A minibinder for a Paenibacillus restriction endonuclease

The target was a restriction endonuclease from an unclassified Paenibacillus, or possibly one domain of it.

Target sequence: MAESKGKMYEEYIKSFFEKWGNSLSIVLSKGELEWVEKQYKIVGASGMKWSFDIAFLVRDENGQEYKFIIEAKNYRTSKLTPGEVSELAGKISEINDIAGVILISSNDLSKNSELVASHHNFECWKMPFNEGDTSYLIINKELKLIQAFDEESYNTLNRVEEEYETIITYADGRIERLNL

Starting design, a 74-residue minibinder: FDDKGILIKVTNIKEDDDGNITIVEVALDEDNRLYISITREYNDDDDDDDDDDDERIPRALKKALYILLRLVQR

Backbone model:
């Protein structure tokens, strides 16, 4: 049923973050992924106990914690509405310790839903839900190269990454191969 | 995903000794959207992968992201 498929999508996203979350930390924030939990519950300023689909915590090198909320929407035939985004914003407004909110959808958002999400500084990610061999993720975010541990991690990757063929494809179609 | 508007794409490909194929792609478009694609294709059901100690796949994604970032920073 629809709710059962929604639980499967949440588990799909949780598993993705458990496996790849540390690799994504450069994009999200500085730090190491510490935990990922489904159906995260927290009491808001109103006294209401709110439930969010997924939460995760990142701890930086100084021990500072950054908590993120993920709301997952697996819509097969319809897109997430602007009203649903506004409802999420209302829940988030009651909680002070949230470093970021990520709205993850299996389908494209409407332009109006994206406008509302952008207004509230929500990240909008697309993760098609499929059972095949490929997981896709689309992030609408500017990238910056800022990592204190970048040098040691990169040197380690260079030694071990001899097992990977790396191909760079440019906008004009030119292809550059590394390690060959 | 669609290749129109892609500024740079970095692809890491590995085939292990068992014929399993891992493909990690990261791409950046002209609007600064980040595309990530991770494919694992298993061959012949001979899956002797050391599951939670396999750092190669997370490293492939991290390395692809670092390469992409260096290319866009000049």
């Amino acid at each position: 049923m629809a709710e059962s498929k929604g639980k499967m999508y949440e588990e799909y996203i949780k598993s993705f973050f458990e496996k790849w979350g540390n690799s994504l930390s450069i994009v999200l924030s500085k730090g190491e992924l510490e935990w990922v939990e489904k159906q995260y519950k927290i009491v808001g300023a109103s006294g209401m106990k709110w439930s969010f689909d997924i939460a995760f915590l990142v701890r930086d090198e100084n021990g500072q914690e950054y908590k993120f909320i993920i709301e997952a929407k697996n819509y097969r035939t319809s897109k997430l509405t602007p009203g649903e985004v506004s409802e999420l914003a209302g829940k988030i407004s009651e909680i002070n310790d949230i470093a970021g909110v990520i709205l993850i959808s299996s389908n494209d958002l409407s332009k109006n839903s994206e406008l509302v999400a952008s207004h509230h500084n929500f990240e909008c990610w697309k993760m098609p839900f499929n059972e095949g061999d490929t997981s896709y993720l689309i992030i609408n975010k500017e990238l910056k190269l800022i990592q204190a541990f970048d040098e040691e991690s990169y040197n380690t990757l260079n030694r071990v990454e001899e097992e990977y063929e790396t191909i760079i494809t440019y906008a004009d179609g030119r292809i550059e191969r590394l390690n060959l | 995903f669609d290749d129109k508007g892609i500024l740079i794409k970095v692809t890491n490909i590995k085939e292990d000794d068992d014929g399993n194929i891992t493909i990690v792609e990261v791409a950046l478009d002209e609007d600064n959207r980040l595309y990530i694609s991770i494919t694992r294709e298993y061959n012949d059901d001979d899956d002797d992968d050391d599951d939670d100690d396999d750092e190669r796949i997370p490293r492939a994604l991290k390395k692809a992201l670092y390469i992409l970032l260096r290319l866009v920073q000049r």

All structures and binding effects described here were predicted from computer-generated models, and none was measured.

The first trial, R40→Y + R70→A, yielded a binder predicted to grip the target about as firmly as the starting design. In the binder's third strand, Y40 kept the backbone hydrogen bond to the target's D133 and removed a positive charge near its K19. In the binder's helix, A70 gave up a hydrogen bond to the target's Y154 and touched F149 instead. Neither arginine seemed essential, and the starting sequence remained the working design.

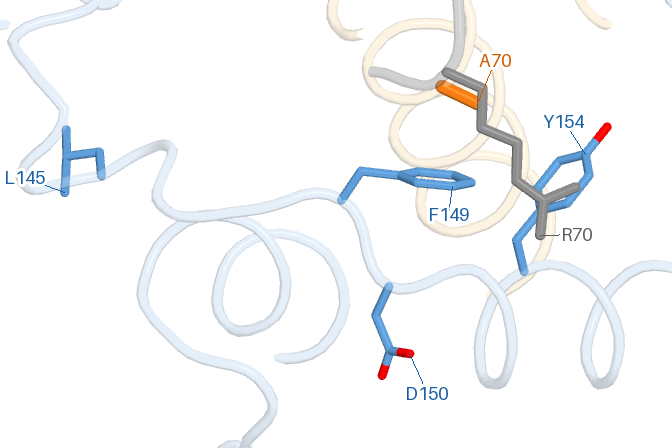
R70→A near target residues F149 and Y154, with the old side chain in gray, the new one in orange and the target in blue. Dashes in these pictures mark polar contacts in a single prediction; the discussion ignores those that don't recur across predictions.

Taken together, K14→Q + D31→H appeared binding-neutral in the models and were not kept. Q14, in the first strand, rested against the target's Y164 as lysine had, suggesting that this contact did not need a charge. Loop position 31 had no lasting contact with the target before or after.

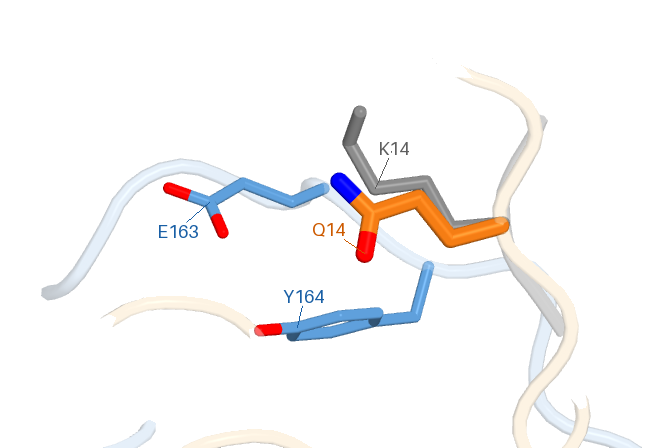
K14→Q beside target residues E163 and Y164.

The predicted effect of I36→L + A60→E was unfavorable, and the pair was dropped. I36 had bonded backbone to backbone with the target's L137, whereas L36 paired with I138, and neighboring contacts moved too, as though the third strand had slipped along its partner. In the helix, E60 largely lost alanine's contact with the target's Y164. Either the loss of a strand-favoring, β-branched residue or the arrival of a charge beside that ring could have been responsible.

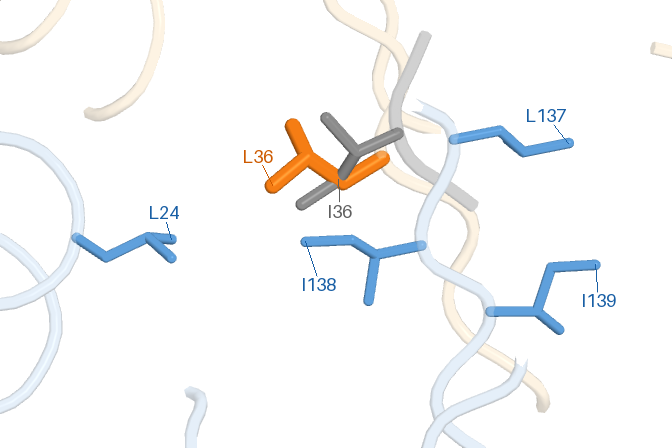
I36→L with target residues L137, I138 and I139.

With K9→M + I38→W + K62→W, the modelled interaction was severely undermined. M9 kept its backbone bond to the target's T169 but lost the side-chain contact. W38 still met the target's F16 and W20 and added Y136, yet no longer bonded to the backbone of S135. In the helix, W62 left the target's S23 and spread over I26, V27, F149 and S153. The bulky rings may have gained surface at the expense of strand pairing, and the variant was discarded.

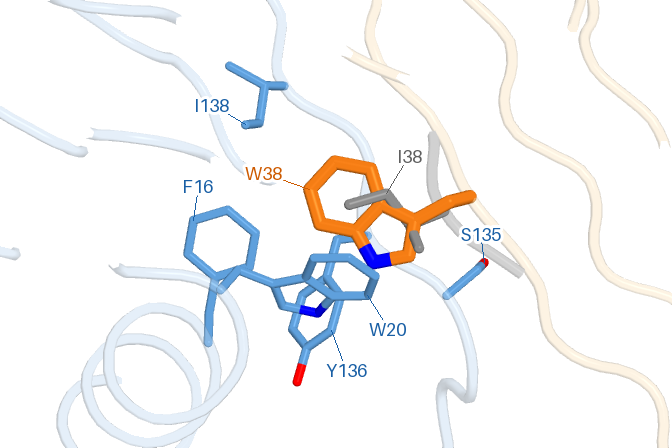
I38→W among target residues F16, W20, S135 and Y136.

V10→E + I36→A probably impaired binding greatly, since the prediction gave no reliable placement of the binder. V10 had only grazed the target's T166 to I168, but it lay within the strand that paired with them, where a charge might disturb the binder's own fold. Alanine removed most of the side chain that had covered the target's L137. Neither substitution was retained.

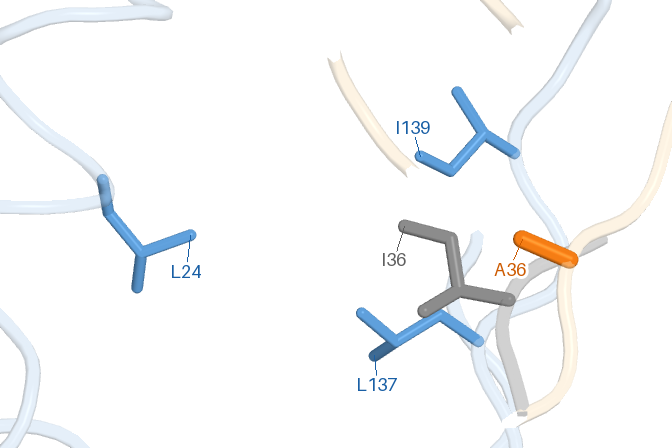
I36→A near target residues L24, L137 and I139.

According to the models, the K9→T + S37→P + L69→M variant might well bind far less tightly than the working design; it found no dependable position and was set aside. The original residues had touched the target's T169, Y136 and L145, respectively. Proline was the likeliest culprit, because it lacks an amide hydrogen and fits poorly within a β-strand, although the trial did not isolate it.

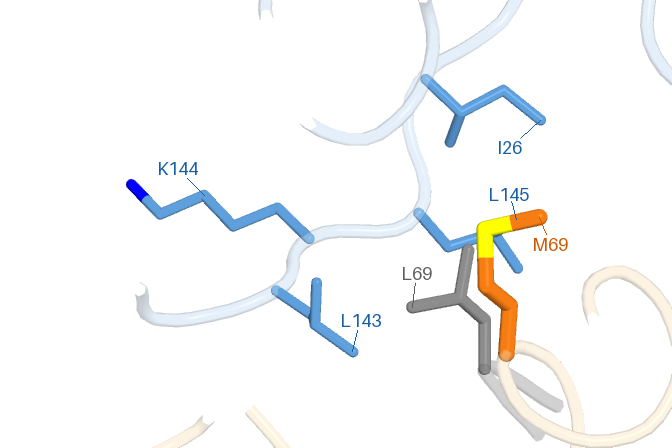
L69→M near target residues L143 and L145, with the variant superimposed on the earlier design's pose.

S37→A + I38→P yielded a binder predicted to hold the target far less firmly, with no trustworthy model of the complex. S37 had lain against the target's Y136, while I38 had both bonded to the backbone of S135 and fitted against F16 and W20. Proline at 38 would be expected to compromise both roles. The working design stood.

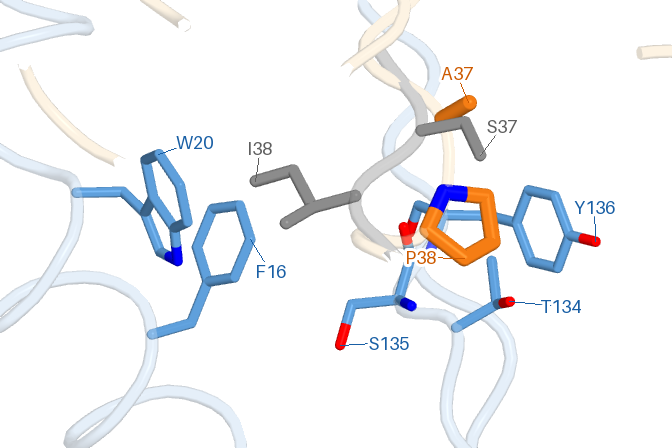
S37→A + I38→P near target residues F16, W20, S135 and Y136, with the variant superimposed on the earlier design's pose.

As a group, R33→S + L34→G + Y66→R appeared strongly to disfavor binding in the prediction, which left the binder's position uncertain. R33 had touched the target's N140, L34 had nestled among V27, I139 and L143, and the helix residue Y66 had covered I26, Y154 and L157. Glycine and arginine together plausibly stripped hydrophobic support from both strand and helix. The set was rejected.

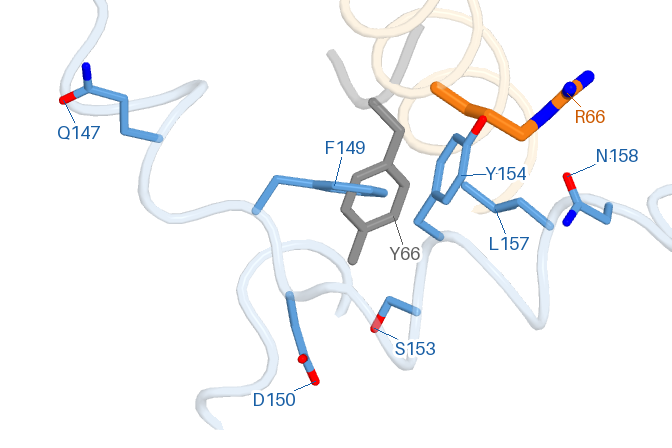
Y66→R with target residues F149, D150, Y154 and L157.

For T22→A + L61→N, the computed effect was highly unfavorable, and no convincing complex emerged. T22, in the second strand, had made no consistent contact with the target. L61 had sat against the target's W20, S23 and L24, a mostly nonpolar surface where the amide of asparagine would probably find too few partners. The pair was not carried forward.

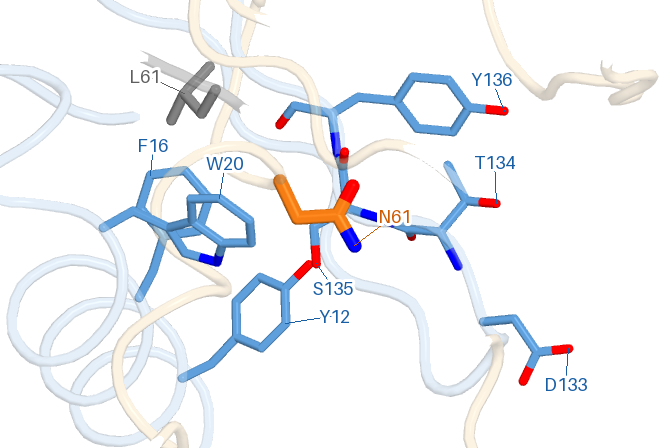
L61→N near target residues F16 and W20, with the variant superimposed on the earlier design's pose.

With R40→K + P58→A, the predicted interaction was reinforced. The substituted residues' own contacts did not explain this: K40 still bonded to the target's D133 and lay near the like charge of K19, and A58 kept the backbone bond to S23. Elsewhere, the binder's K14 formed a salt bridge with the target's E163, T22 reached Y164 and D54 reached K19, although L61 left W20. Replacing proline may have let the helix settle differently, but the two effects could not be separated. This variant became the working design.

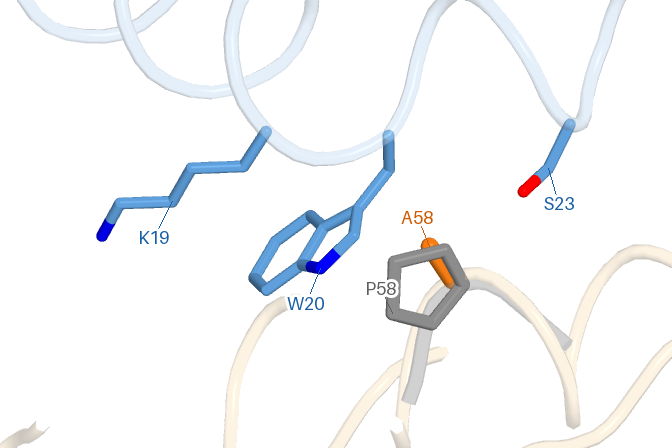
P58→A beside target residues K19, W20 and S23.

L61→K + K63→R probably impaired binding severely, as the model could no longer place the binder with confidence. In the working design, these helix residues touched the target's S23 and N158, respectively. Lysine to arginine was the milder change, and a second failure involving a polar residue at 61 suggested that leucine was needed there, perhaps partly for the binder's own core. Neither was adopted.

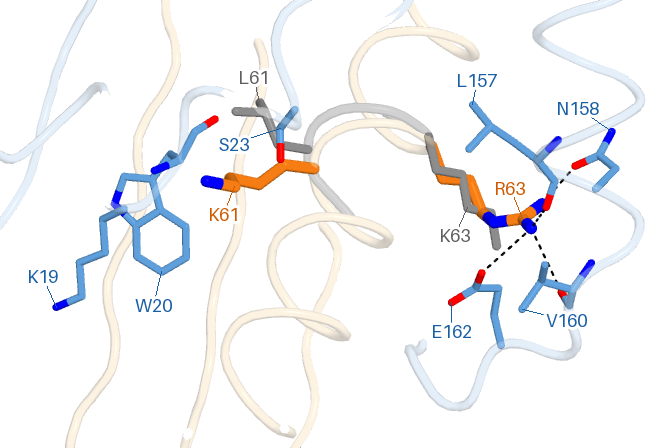
L61→K + K63→R with target residues W20, S23, L157 and N158.

The I38→R + I57→V + A60→E variant might well bind far less tightly, to judge from a prediction that settled on no credible arrangement. I38 and I57 had converged on the target's W20, and A60 had lain against Y164. The substitutions shortened one nonpolar side chain and put charges where two others had met aromatic rings, which probably made burial costly. The working design was unchanged.

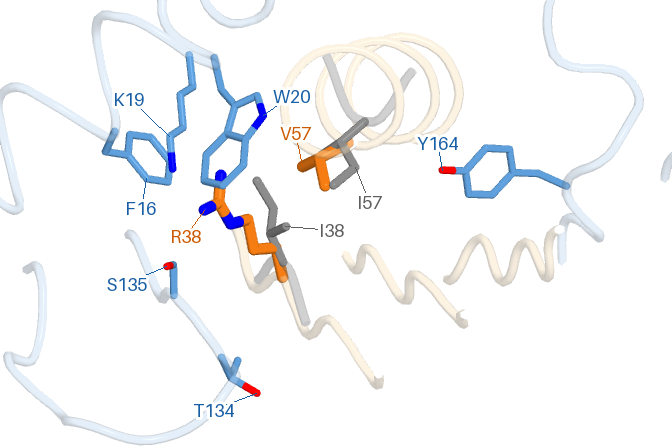
I38→R + I57→V near target residues F16, W20 and Y164, with the variant superimposed on the earlier design's pose.

K62→R + L65→F + L69→I yielded a binder expected to grip about as firmly as the working design, and it was not kept. Along the helix, R62 retained the target's L157 but lost S23, F65 moved from I26 to L24 and S25, and I69 made fuller contact with F149 and reached I146. This face seemed to tolerate exchanges that preserved each residue's charged or hydrophobic character.

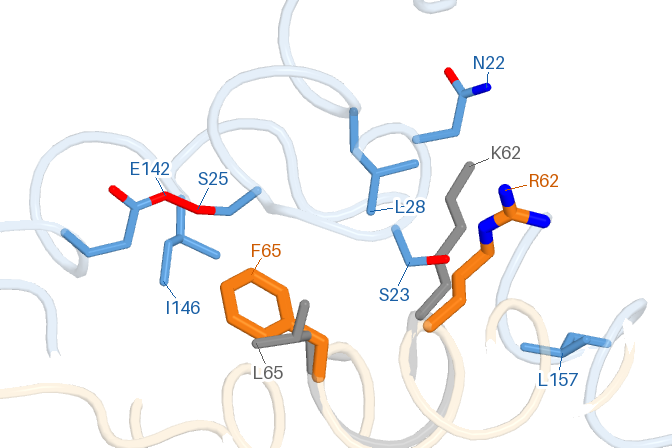
K62→R + L65→F with target residues S23, S25 and L157.

In combination, K9→N + I13→L + D54→F appeared to weaken predicted binding greatly and were abandoned. N9 and L13 kept their backbone bonds to the target's T169 and E165, though N9 lost its side-chain contact. F54 leaned on the target's K19 and W20, and its backbone bond moved from W20 to S23. The whole binder shifted, with L34 pairing to the target's N140 instead of I139 and K14 losing its salt bridge. Displaced strand pairing may again have outweighed a new aromatic contact.

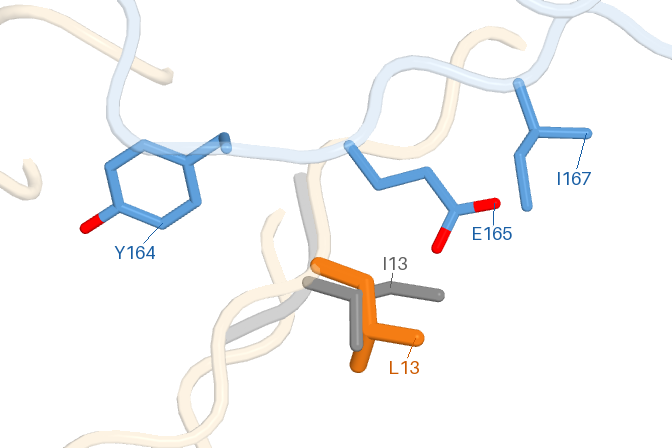
I13→L beside target residues Y164, E165 and I167.

T11→Q + I38→V + R70→K had essentially no computed effect and were not retained. Q11 preserved the backbone bond to the target's I167, and K70 touched F149 as arginine had. V38 lost the target's F16 but held on to W20 and S135. Unlike tryptophan, proline or arginine, valine is compact, nonpolar and β-branched like isoleucine, which probably explained why it was tolerated.

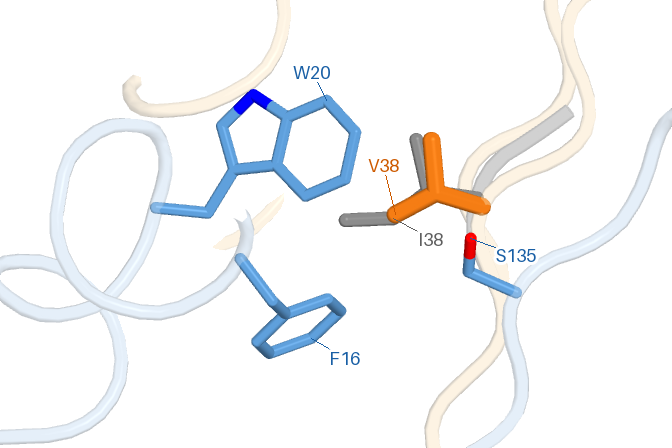
I38→V with target residues F16, W20 and S135.

With S37→Q + K40→E, the modelled interaction was undisturbed, and the working design stayed in place. Q37 reached the target's T134 as well as Y136. E40 ended the like-charge approach to the target's K19 and kept the backbone bond to D133. Since reversing the charge brought no evident benefit, position 40 seemed to contribute chiefly through its backbone.

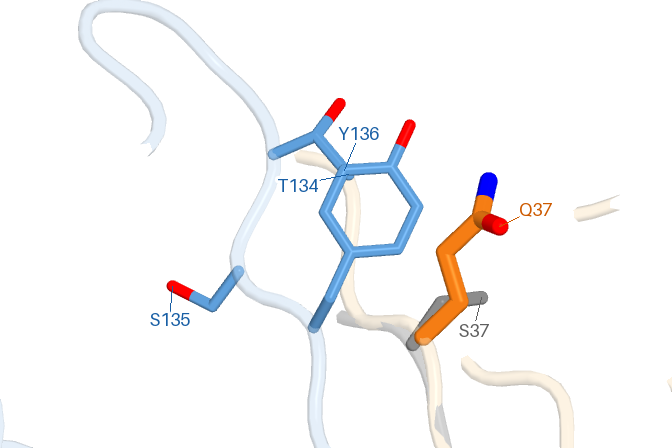
S37→Q near target residues T134, S135 and Y136.

I13→S + L28→Y + R56→Q probably improved binding, by prediction, and the variant became the working design. S13 kept the backbone bond to the target's E165, while Q56, in the helix, gave up a salt bridge with E163. In the second strand, Y28 preserved leucine's contact with the target's L143 and added hydrogen bonds to the backbone of K141 and L143. The binder's Q73 also gained bonds to the backbone of the target's L143 and I146. Tyrosine, offering both a ring and a hydroxyl, was a plausible source of the gain, but was never tested alone.

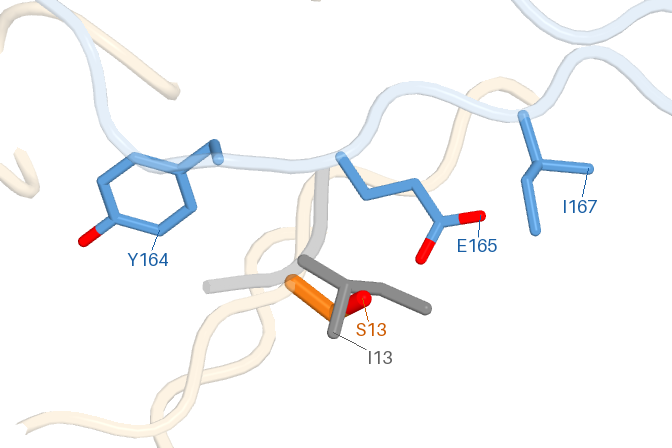
I13→S beside target residues Y164, E165 and I167.

The T11→Y + S13→N + N32→E variant might well bind less tightly than the working design in the models, and was not adopted. Y11 bonded to the backbone of the target's E165 instead of I167, and N13 lost its own bond to E165, suggesting that the first strand had slid. E32 kept its backbone bond to the target's K141 but brought a negative charge next to E142. Slippage, repulsion or both could have accounted for the loss.

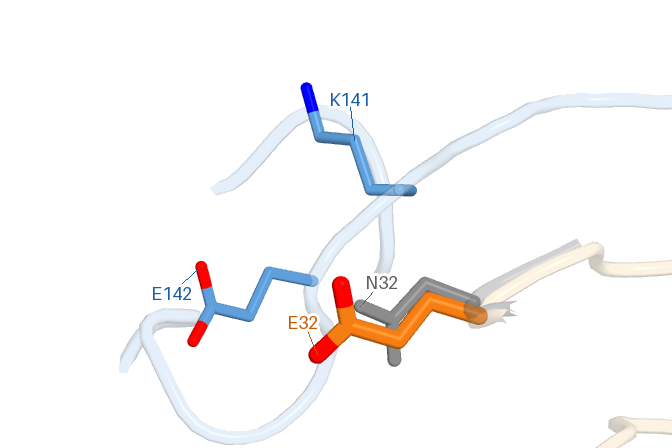
N32→E with target residues K141 and E142.

The best design overall carried R40→K + P58→A and I13→S + L28→Y + R56→Q. It was predicted to bind far better than the starting design, with a confidently modelled interface.

Final sequence: FDDKGILIKVTNSKEDDDGNITIVEVAYDEDNRLYISITKEYNDDDDDDDDDDDEQIARALKKALYILLRLVQR

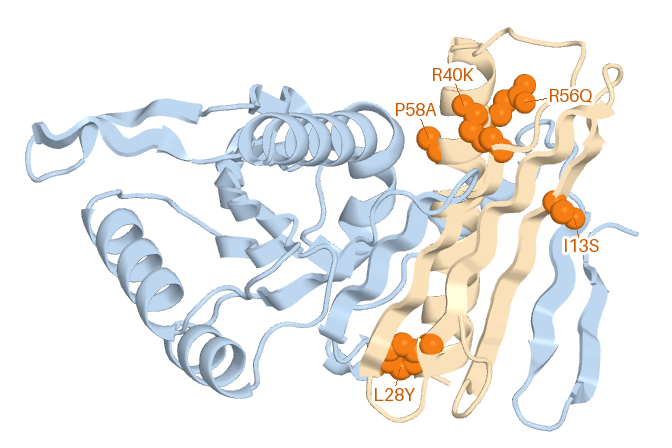
The final complex, with the target in pale blue, the binder in pale orange and side chains that differ from the start as orange spheres.

The predictions favored a binder that paired with two target strands and held both in register. Binder positions 7, 9, 11 and 13 bonded to the backbone of the target's A171, T169, I167 and E165, and positions 32, 34, 36, 38 and 40 to its K141, I139, L137, S135 and D133. The favored side chains were hydrophobic L34 and I36, with isoleucine or valine at 38 facing the target's W20. Position 40 accepted varied chemistry, whereas every variant that replaced K9 fared badly, always alongside other changes.

In the helix, the models favored nonpolar I57 and L61, a small A60 against the target's Y164, aromatic Y66 over its I26, Y154 and L157, and hydrophobic residues at 65 and 69. Alanine at 58 and tyrosine at 28 each belonged to an improving set, with Y28 and Q73 bonding to the backbone around the target's L143. Allowing that substitutions were always tested in groups, the predictions argued against proline or glycine in the third strand, bulk or charge at 38, polar residues at 61, and glutamate at 60 or beside the target's E142.